# Reading side chains at a minibinder interface

The surface this binder covers is a mostly helical patch on a DUF6973 domain-containing protein from Profundicola chukchiensis. Phenylalanines, leucines and a proline give it a hydrophobic character, while histidines, a tyrosine and several charged side chains offer polar partners.

Target sequence: MLFLLFSRPHLIPFIAFATLETMHISDKKFDDHSLDTKSNAYKHALWNILIAYHIQLFYRTPQEALNRTKRITDMHEECFKNKPEAEAMDLANNEIGRDIYLKAYEEFNRKPKKKILLQHLSAEQDSFIYLED

The starting design is a 66-residue minibinder with an acidic N-terminal loop and two helices.

Starting sequence: DSDIDDDKPEVPELERALDRARAEMNEFLDEIAKTFDPEAVEKMRSILDRAFDSILEEAKRRAAAK

This is the structural model for those sequences.
């Protein structure tokens, strides 16, 4: 994580902000008393959406912002390795989040509003990949 | 190099984008201060504000150097 961002310190505050937002929005959506894989899946998708949303100002196209987002979130999965099944689930949900951002960007042909992204995320909830526990 | 991939906006455009990001951040932090430790929220605000300022100051410095 840190060495990937060493040459791009300007991204760090935006990633931190996206992470704080992701935790807050997810905790508000899912009860604090429940720990489930739906919350984890939602967090991973939302995290990728918000990273891309916040760093978009540094990139001309959504693909460039999403490629950078993918590098960031893939590095996170590498640094904080889980069981192979959990890692595959997290990577899949990361990709779902990036696909939501891209679809919304292409629909409006501009950086999507955060509200629209959250609406699309809620509509895609049944597509999340999570382990049954 | 990965730095070449970044499309860095001109200083006035960057300043406006950072002002919008700071407004979003302040709205968010005001929201969580209602249910989270207000002192911790203010520390987060200070850190992020300084980081945004640092981004703008670096961009101004680079523009002045060419």
């Amino acid at each position: 994580m840190l060495f990937l961002l060493f040459s791009r310190p300007h991204l760090i505050p935006f990633i931190a902000f996206a992470t704080l937002e992701t935790m807050h929005i997810s905790d508000k959506k899912f009860d604090d008393h429940s720990l489930d894989t739906k919350s984890n899946a939602y967090k991973h998708a939302l995290w990728n959406i918000l990273i891309a949303y916040h760093i978009q100002l540094f990139y001309r196209t959504p693909q460039e912002a999403l490629n950078r987002t993918k590098r960031i979130t893939d590095m996170h999965e590498e640094c904080f390795k889980n069981k192979p099944e959990a890692e595959a689930m997290d990577l899949a949900n990361n990709e779902i989040g990036r696909d939501i951002y891209l679809k919304a960007y292409e629909e409006f042909n501009r950086k999507p509003k955060k509200k629209i992204l959250l609406q699309h995320l809620s509509a895609e909830q049944d597509s999340f990949i999570y382990l049954e526990d | 190099d990965s730095d070449i991939d970044d499309d860095k906006p001109e200083v006035p455009e960057l300043e406006r984008a950072l002002d919008r990001a700071r407004a979003e951040m302040n709205e968010f932090l005001d929201e969580i201060a209602k249910t989270f430790d207000p002192e911790a929220v203010e520390k987060m605000r200070s850190i992020l504000d300084r980081a945004f300022d640092s981004i703008l100051e670096e961009a101004k410095r680079r523009a002045a150097a060419k």

All structures and binding effects here come from computation, not measurement. Each mutant adds a pair of substitutions to the running best, initially the starting design, so its outcome belongs to the pair.

## E24H and E31L

Benchmarked against the running best, the E24H/E31L mutant ranks far lower for predicted binding. Both glutamates sit on the binder's first helix. E24 packs against target F17 and Y53, hydrogen-bonds to Y53 and forms a salt bridge with K114, despite lying near the target's acidic E21. Binder E31 pairs with target K28.

The mutant cannot be placed reliably on the target. Removing the negative partners of both lysines is a plausible cause, and neither substitution is kept.

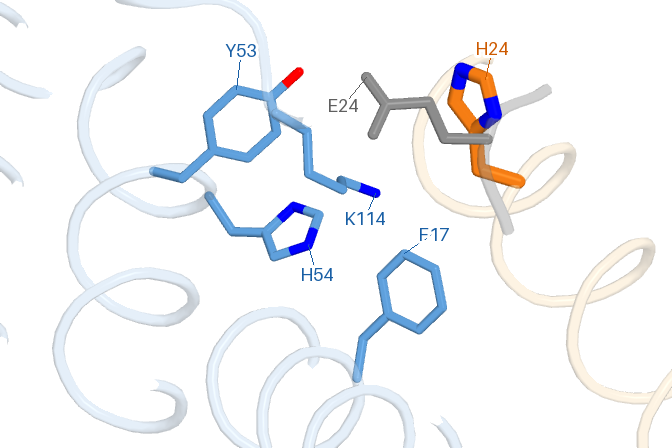
Binder E24H, with the old side chain in gray, the new one in orange, and target F17, Y53, H54 and K114 in blue. Only one of the repeated predictions is pictured each time, with dashes for its possible hydrogen bonds; the text follows the consensus of the predictions, so the two can differ.

## D6Y and F28Y

Against the target, D6Y with F28Y makes for a worse predicted binder. In the binder's loop, D6 only grazes target F58 and Y59, whereas F28 on the first helix nestles among target F17, L20, E21 and H24.

Tyrosine adds a hydroxyl that may be hard to accommodate there, but this mutant has no dependable bound structure in which to check. The starting design stays.

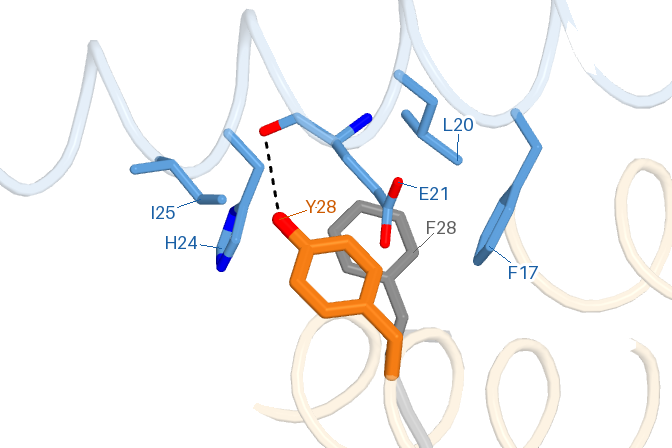
Binder F28Y beside target F17, L20, E21, H24 and I25.

## A21D and F52H

With A21D and F52H, the predicted interface is likely about as good as that of the running best. On the first helix, A21 brushes target F14 and F17, while the new aspartate hydrogen-bonds to target H54 and rests against L57. On the second helix, H52 keeps the phenylalanine's contact with target F14 but loses P13.

The binder also shifts: its L18 moves from target F14 to L57, its M25 gains F14 and H54, and its E24 loses the bridge to K114. Gains and losses may cancel, and the pair is not carried forward.

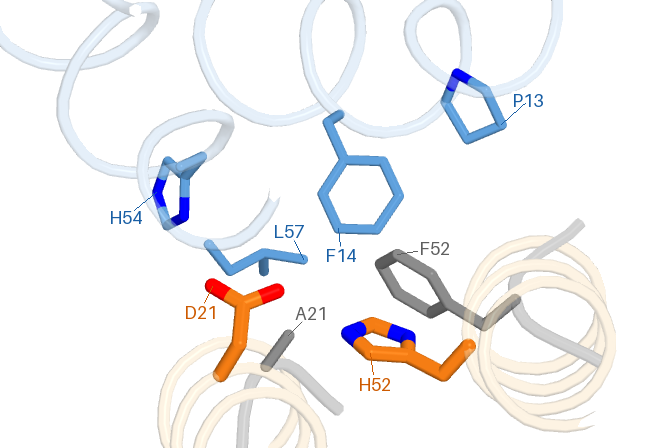
Binder A21D and F52H with target P13, F14, H54 and L57.

## D7R and L48N

The D7R/L48N mutant looks, in prediction, like neither a better nor a worse binder than the running best. Loop residue D7 lies against target Y59 and R60. Arginine keeps those contacts and adds packing and a backbone-to-backbone hydrogen bond with F58, while binder I4 and D6 engage target R8.

On the second helix, the polar N48 gives up leucine's contact with target P13. Binder E31 also loses its salt bridge. A better-attached loop may be offsetting looser helices, and the running best is unchanged.

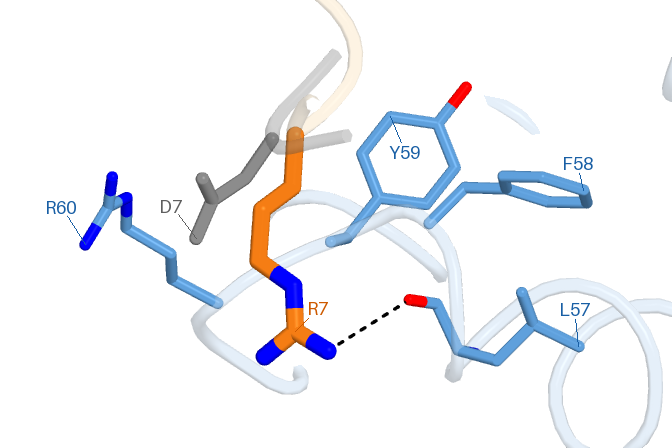
Binder D7R alongside target L57, F58, Y59 and R60.

## D3N and M25Q

With the running best as the baseline, D3N plus M25Q lowers predicted affinity. D3N removes the loop charge that pairs with target R8, and M25Q puts a polar amide where the first helix meets target F17.

Either could weaken the interface, though the mutant's placement is too uncertain to show new contacts. Both are dropped.

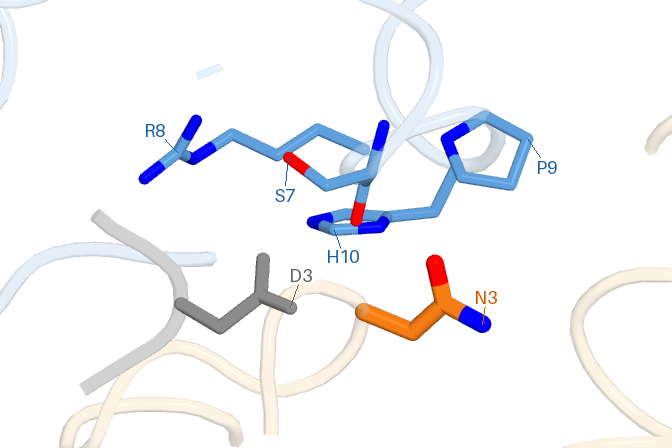
Binder D3N, overlaid on the earlier design's pose, near target S7, R8, P9 and H10.

## K8A and F52L

The K8A/F52L mutant ranks far higher than the running best for predicted binding. Loop position 8 only skims target F58, before and after. On the second helix, L52 retains target F14 and lets go of P13. Binder M25 now reaches F14 as well, while binder E31 loses its bridge to target K28.

A smaller, still hydrophobic residue at 52 may let the helices settle around F14, though removing the lysine could also contribute. Both substitutions enter the new running best.

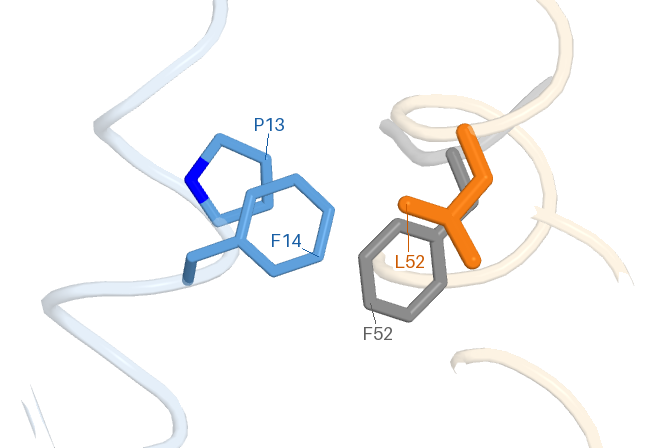
Binder F52L next to target P13 and F14.

## P9F and M25Y

P9F and M25Y together make for a far worse predicted binder. In the loop, F9 packs against target L57 and F58, which proline only brushed, but binder D7 loses its contact with target R60.

On the first helix, M25 spans target F14 and F17, whereas tyrosine reaches only F17. A rigid ring may fit this spot less well than flexible methionine. The pair is set aside.

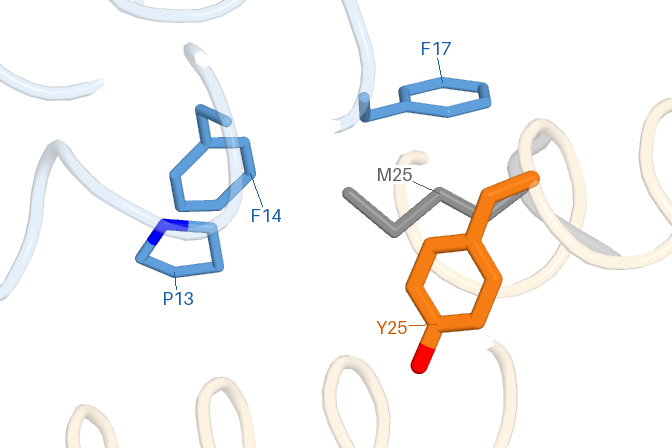
Binder M25Y with target P13, F14 and F17.

## L18G and L48A

The modelled interface for L18G with L48A is likely far worse than that of the running best. L18 on the first helix lightly touches target F14, and L48 on the second sits against target P13.

No convincing complex emerges for the mutant. Both substitutions remove hydrophobic bulk, and glycine tends to destabilize helices, so the binder's own fold may suffer too. Both leucines stay.

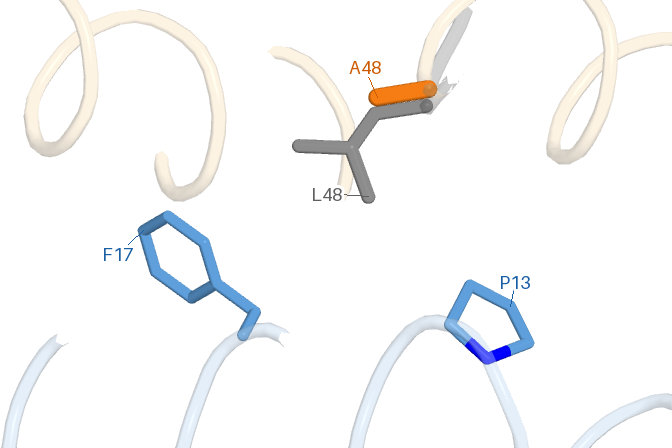
Binder L48A, superimposed on the earlier design's pose, with target P13 and F17.

## M25F and L52Y

In prediction, the M25F/L52Y mutant looks like a far worse binder than the running best. F25 keeps target F17 but loses F14, while Y52 still contacts F14. Binder I55 gains F14, and binder A17 loses target L57.

Phenylalanine at 25 loses the same contact as tyrosine did, suggesting a problem with ring shape, although the added bulk at 52 may share the blame. Neither is adopted.

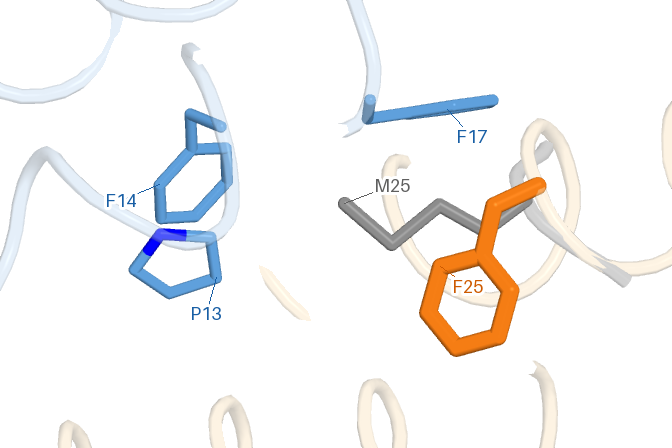
Binder M25F beside target P13, F14 and F17.

## D5W and E24M

Relative to the running best, D5W with E24M sharply lowers expected affinity. Loop residue D5 makes only glancing contact with target R8 here, while binder E24 holds target Y53 and K114.

Methionine can replace neither the salt bridge nor the strong hydrogen bond, which may explain the drop. Without a trustworthy bound model, the tryptophan's role is unclear. The running best stands.

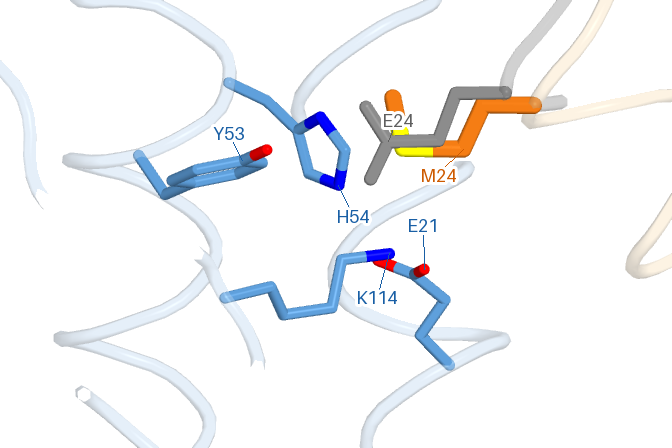
Binder E24M among target E21, Y53, H54 and K114.

## S2A and E24R

Benchmarked against the running best, the S2A/E24R mutant ranks far lower for computed binding. S2A loses only faint loop contacts with target S7 and R8. R24 still packs against and hydrogen-bonds to target Y53, but it forfeits the K114 bridge and brings positive charge near target K111.

Binder E31 regains target K28, while binder D7 and A17 lose target R60 and L57, respectively. The result suggests that holding Y53 is not enough and that negative charge matters at 24. The pair is discarded.

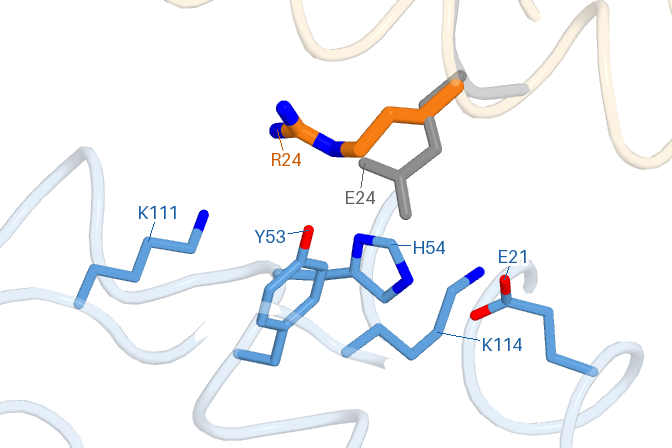
Binder E24R with target E21, Y53, H54, K111 and K114.

## D1S and F36Y

Against the target, D1S with F36Y makes for a better predicted binder. At the binder's N-terminus, D1 grazes target S7, and serine has no lasting contact. In the loop between the helices, F36 has no steady partner on the target, while tyrosine just reaches target H24.

These faint contacts do not explain the gain. Both substitutions join K8A and F52L in the running best.

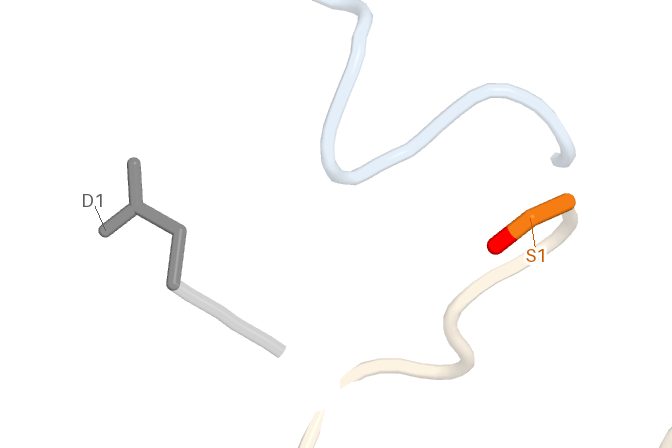
Binder D1S, with the old binder laid onto the new pose and no target residue close enough to draw.

## P9F and F28E

With P9F and F28E, the predicted interface is likely far worse than that of the running best. F9 lies against target F58 and R60 this time. E28 keeps target F17 and forms a salt bridge with K114, but gives up the ring's packing against L20, E21 and H24 and puts negative charge beside E21.

Nearby packing rearranges, with binder I32 replacing M44 on target L20. The new bridge seems a poor trade for broad aromatic coverage, and neither substitution is kept.

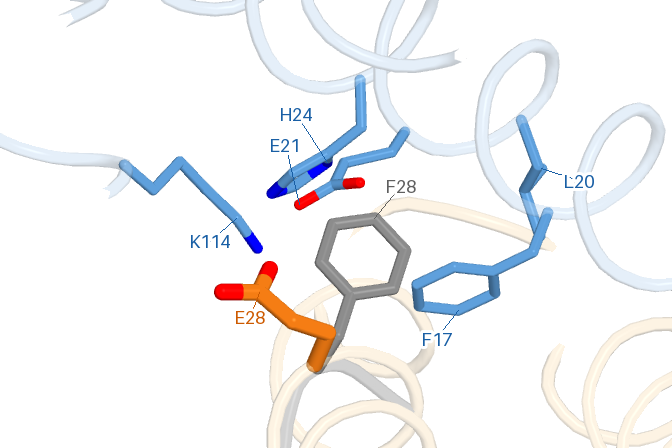
Binder F28E among target F17, L20, E21, H24 and K114.

## P9F and M25Y, with S1 and Y36 in place

On this updated background, the P9F/M25Y mutant looks like a far worse predicted binder than the running best. As before, F9 engages target L57 and F58, and Y25 holds target F17 without F14.

Binder I32 and L48 pick up packing, while D7, A17 and M44 lose it. The penalty therefore appears on both backgrounds, and the running best stays.

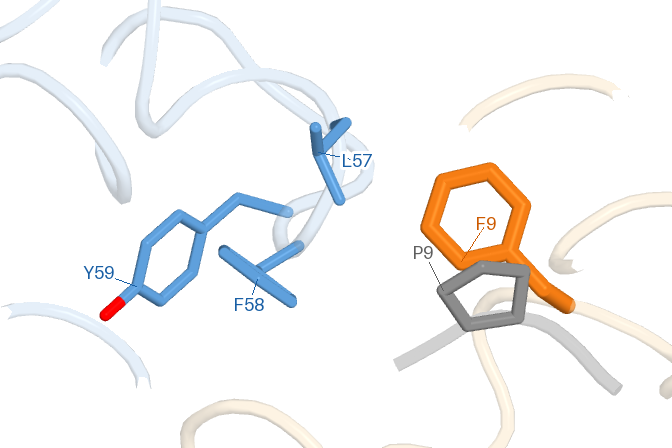
Binder P9F beside target L57, F58 and Y59.

## F28E and I47L

With the running best as the baseline, F28E plus I47L lowers predicted affinity. Position 47 on the second helix has no steady target contact with either side chain. E28 again trades most of the ring's packing for a bridge to target K114, close to the like-charged E21.

Binder Y36 gains a hydrogen bond to target D27, but apparently too little is recovered. F28E is the likelier culprit, and the pair is dropped.

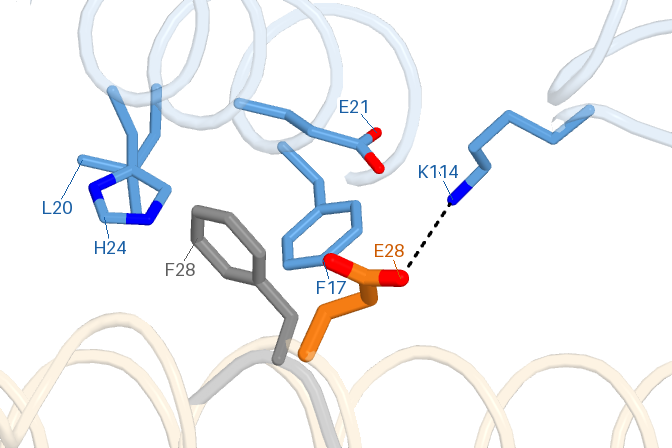
Binder F28E with target F17, L20, E21, H24 and K114.

## M25Y and I47L

The M25Y/I47L mutant ranks far below the running best for predicted binding. L47 again makes no lasting target contact, and Y25 again loses target F14 while keeping F17. Binder L48 gains target P13.

M25Y now accompanies a large drop without P9F, strengthening the inference that a ring fits poorly at 25. Neither substitution goes forward.

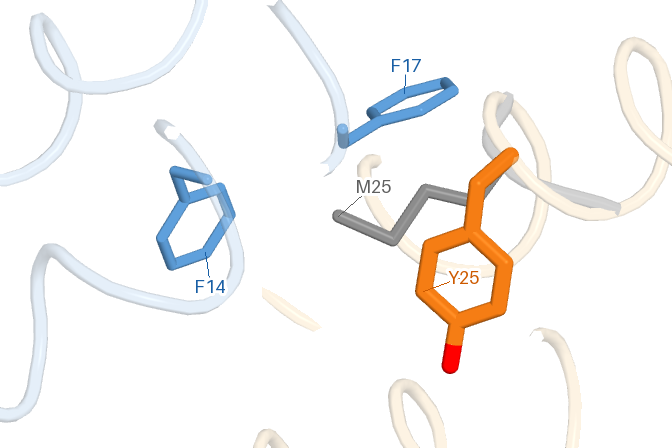
Binder M25Y next to target F14 and F17.

## P9F and E10T

Against the target, P9F with E10T makes for a worse predicted binder. Both sit in the N-terminal loop, where position 10 has no steady target contact before or after. F9 packs against target L57 and F58, and binder L48 gains target P13, but binder D7 loses target R60.

Proline restricts the backbone and may shape the loop in a way that extra packing cannot replace. The running best is retained.

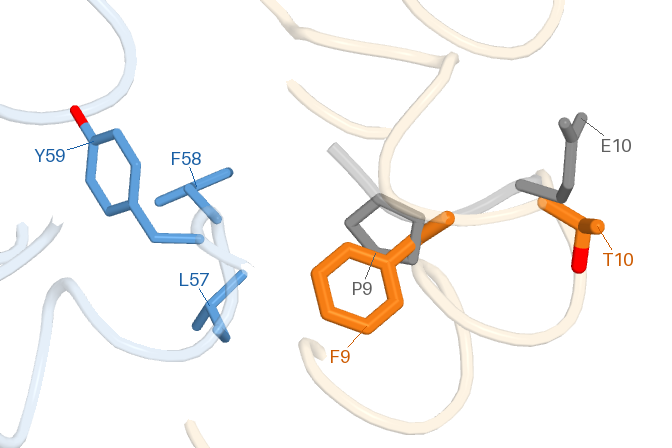
Binder P9F and E10T with target L57, F58 and Y59.

## The final design: D1S, K8A, F36Y and F52L

The best design overall carries these four substitutions. It ranks far above the start for predicted binding, and its interface is modelled with confidence.

Final sequence: SSDIDDDAPEVPELERALDRARAEMNEFLDEIAKTYDPEAVEKMRSILDRALDSILEEAKRRAAAK

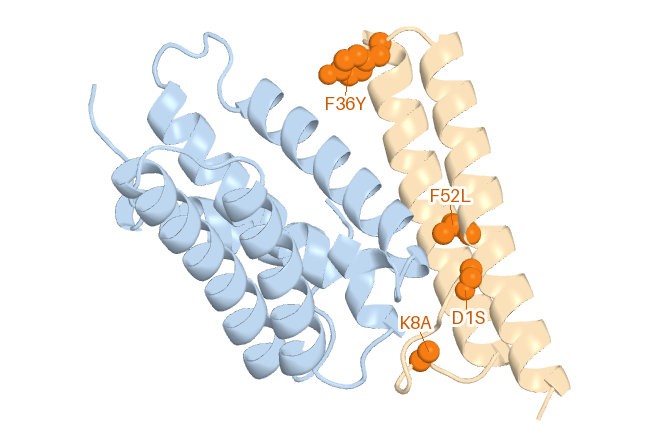
The final complex, with the target in pale blue, the binder in pale orange and side chains that differ from the start as orange spheres.

## What this target wants from a binder

Because substitutions come in pairs, preferences at single positions are inferences. On the binder's first helix, the predictions favor glutamate at 24 for target Y53 and K114, flexible methionine at 25 across F14 and F17, and phenylalanine at 28 against F17, L20, E21 and H24. The bridge from binder E31 to target K28 appears in the final design but seems less essential.

On the second helix, they favor moderate hydrophobic bulk, with leucine at 52 against target F14. In the final model, binder M44 covers target L20, L48 meets F17, A51 meets P13, and I55 reaches H10 and F58. In the loops, the favored design keeps P9 and carries S1, A8 and Y36, whose individual contributions are unresolved.

The predictions argue against removing or reversing the charge at binder position 24, placing a ring or an amide at 25, making 28 more polar, putting phenylalanine at 9, or trimming L18 and L48 together. They favor preserving the fit around target F14 and F17, with an acidic side chain at 24 facing K114.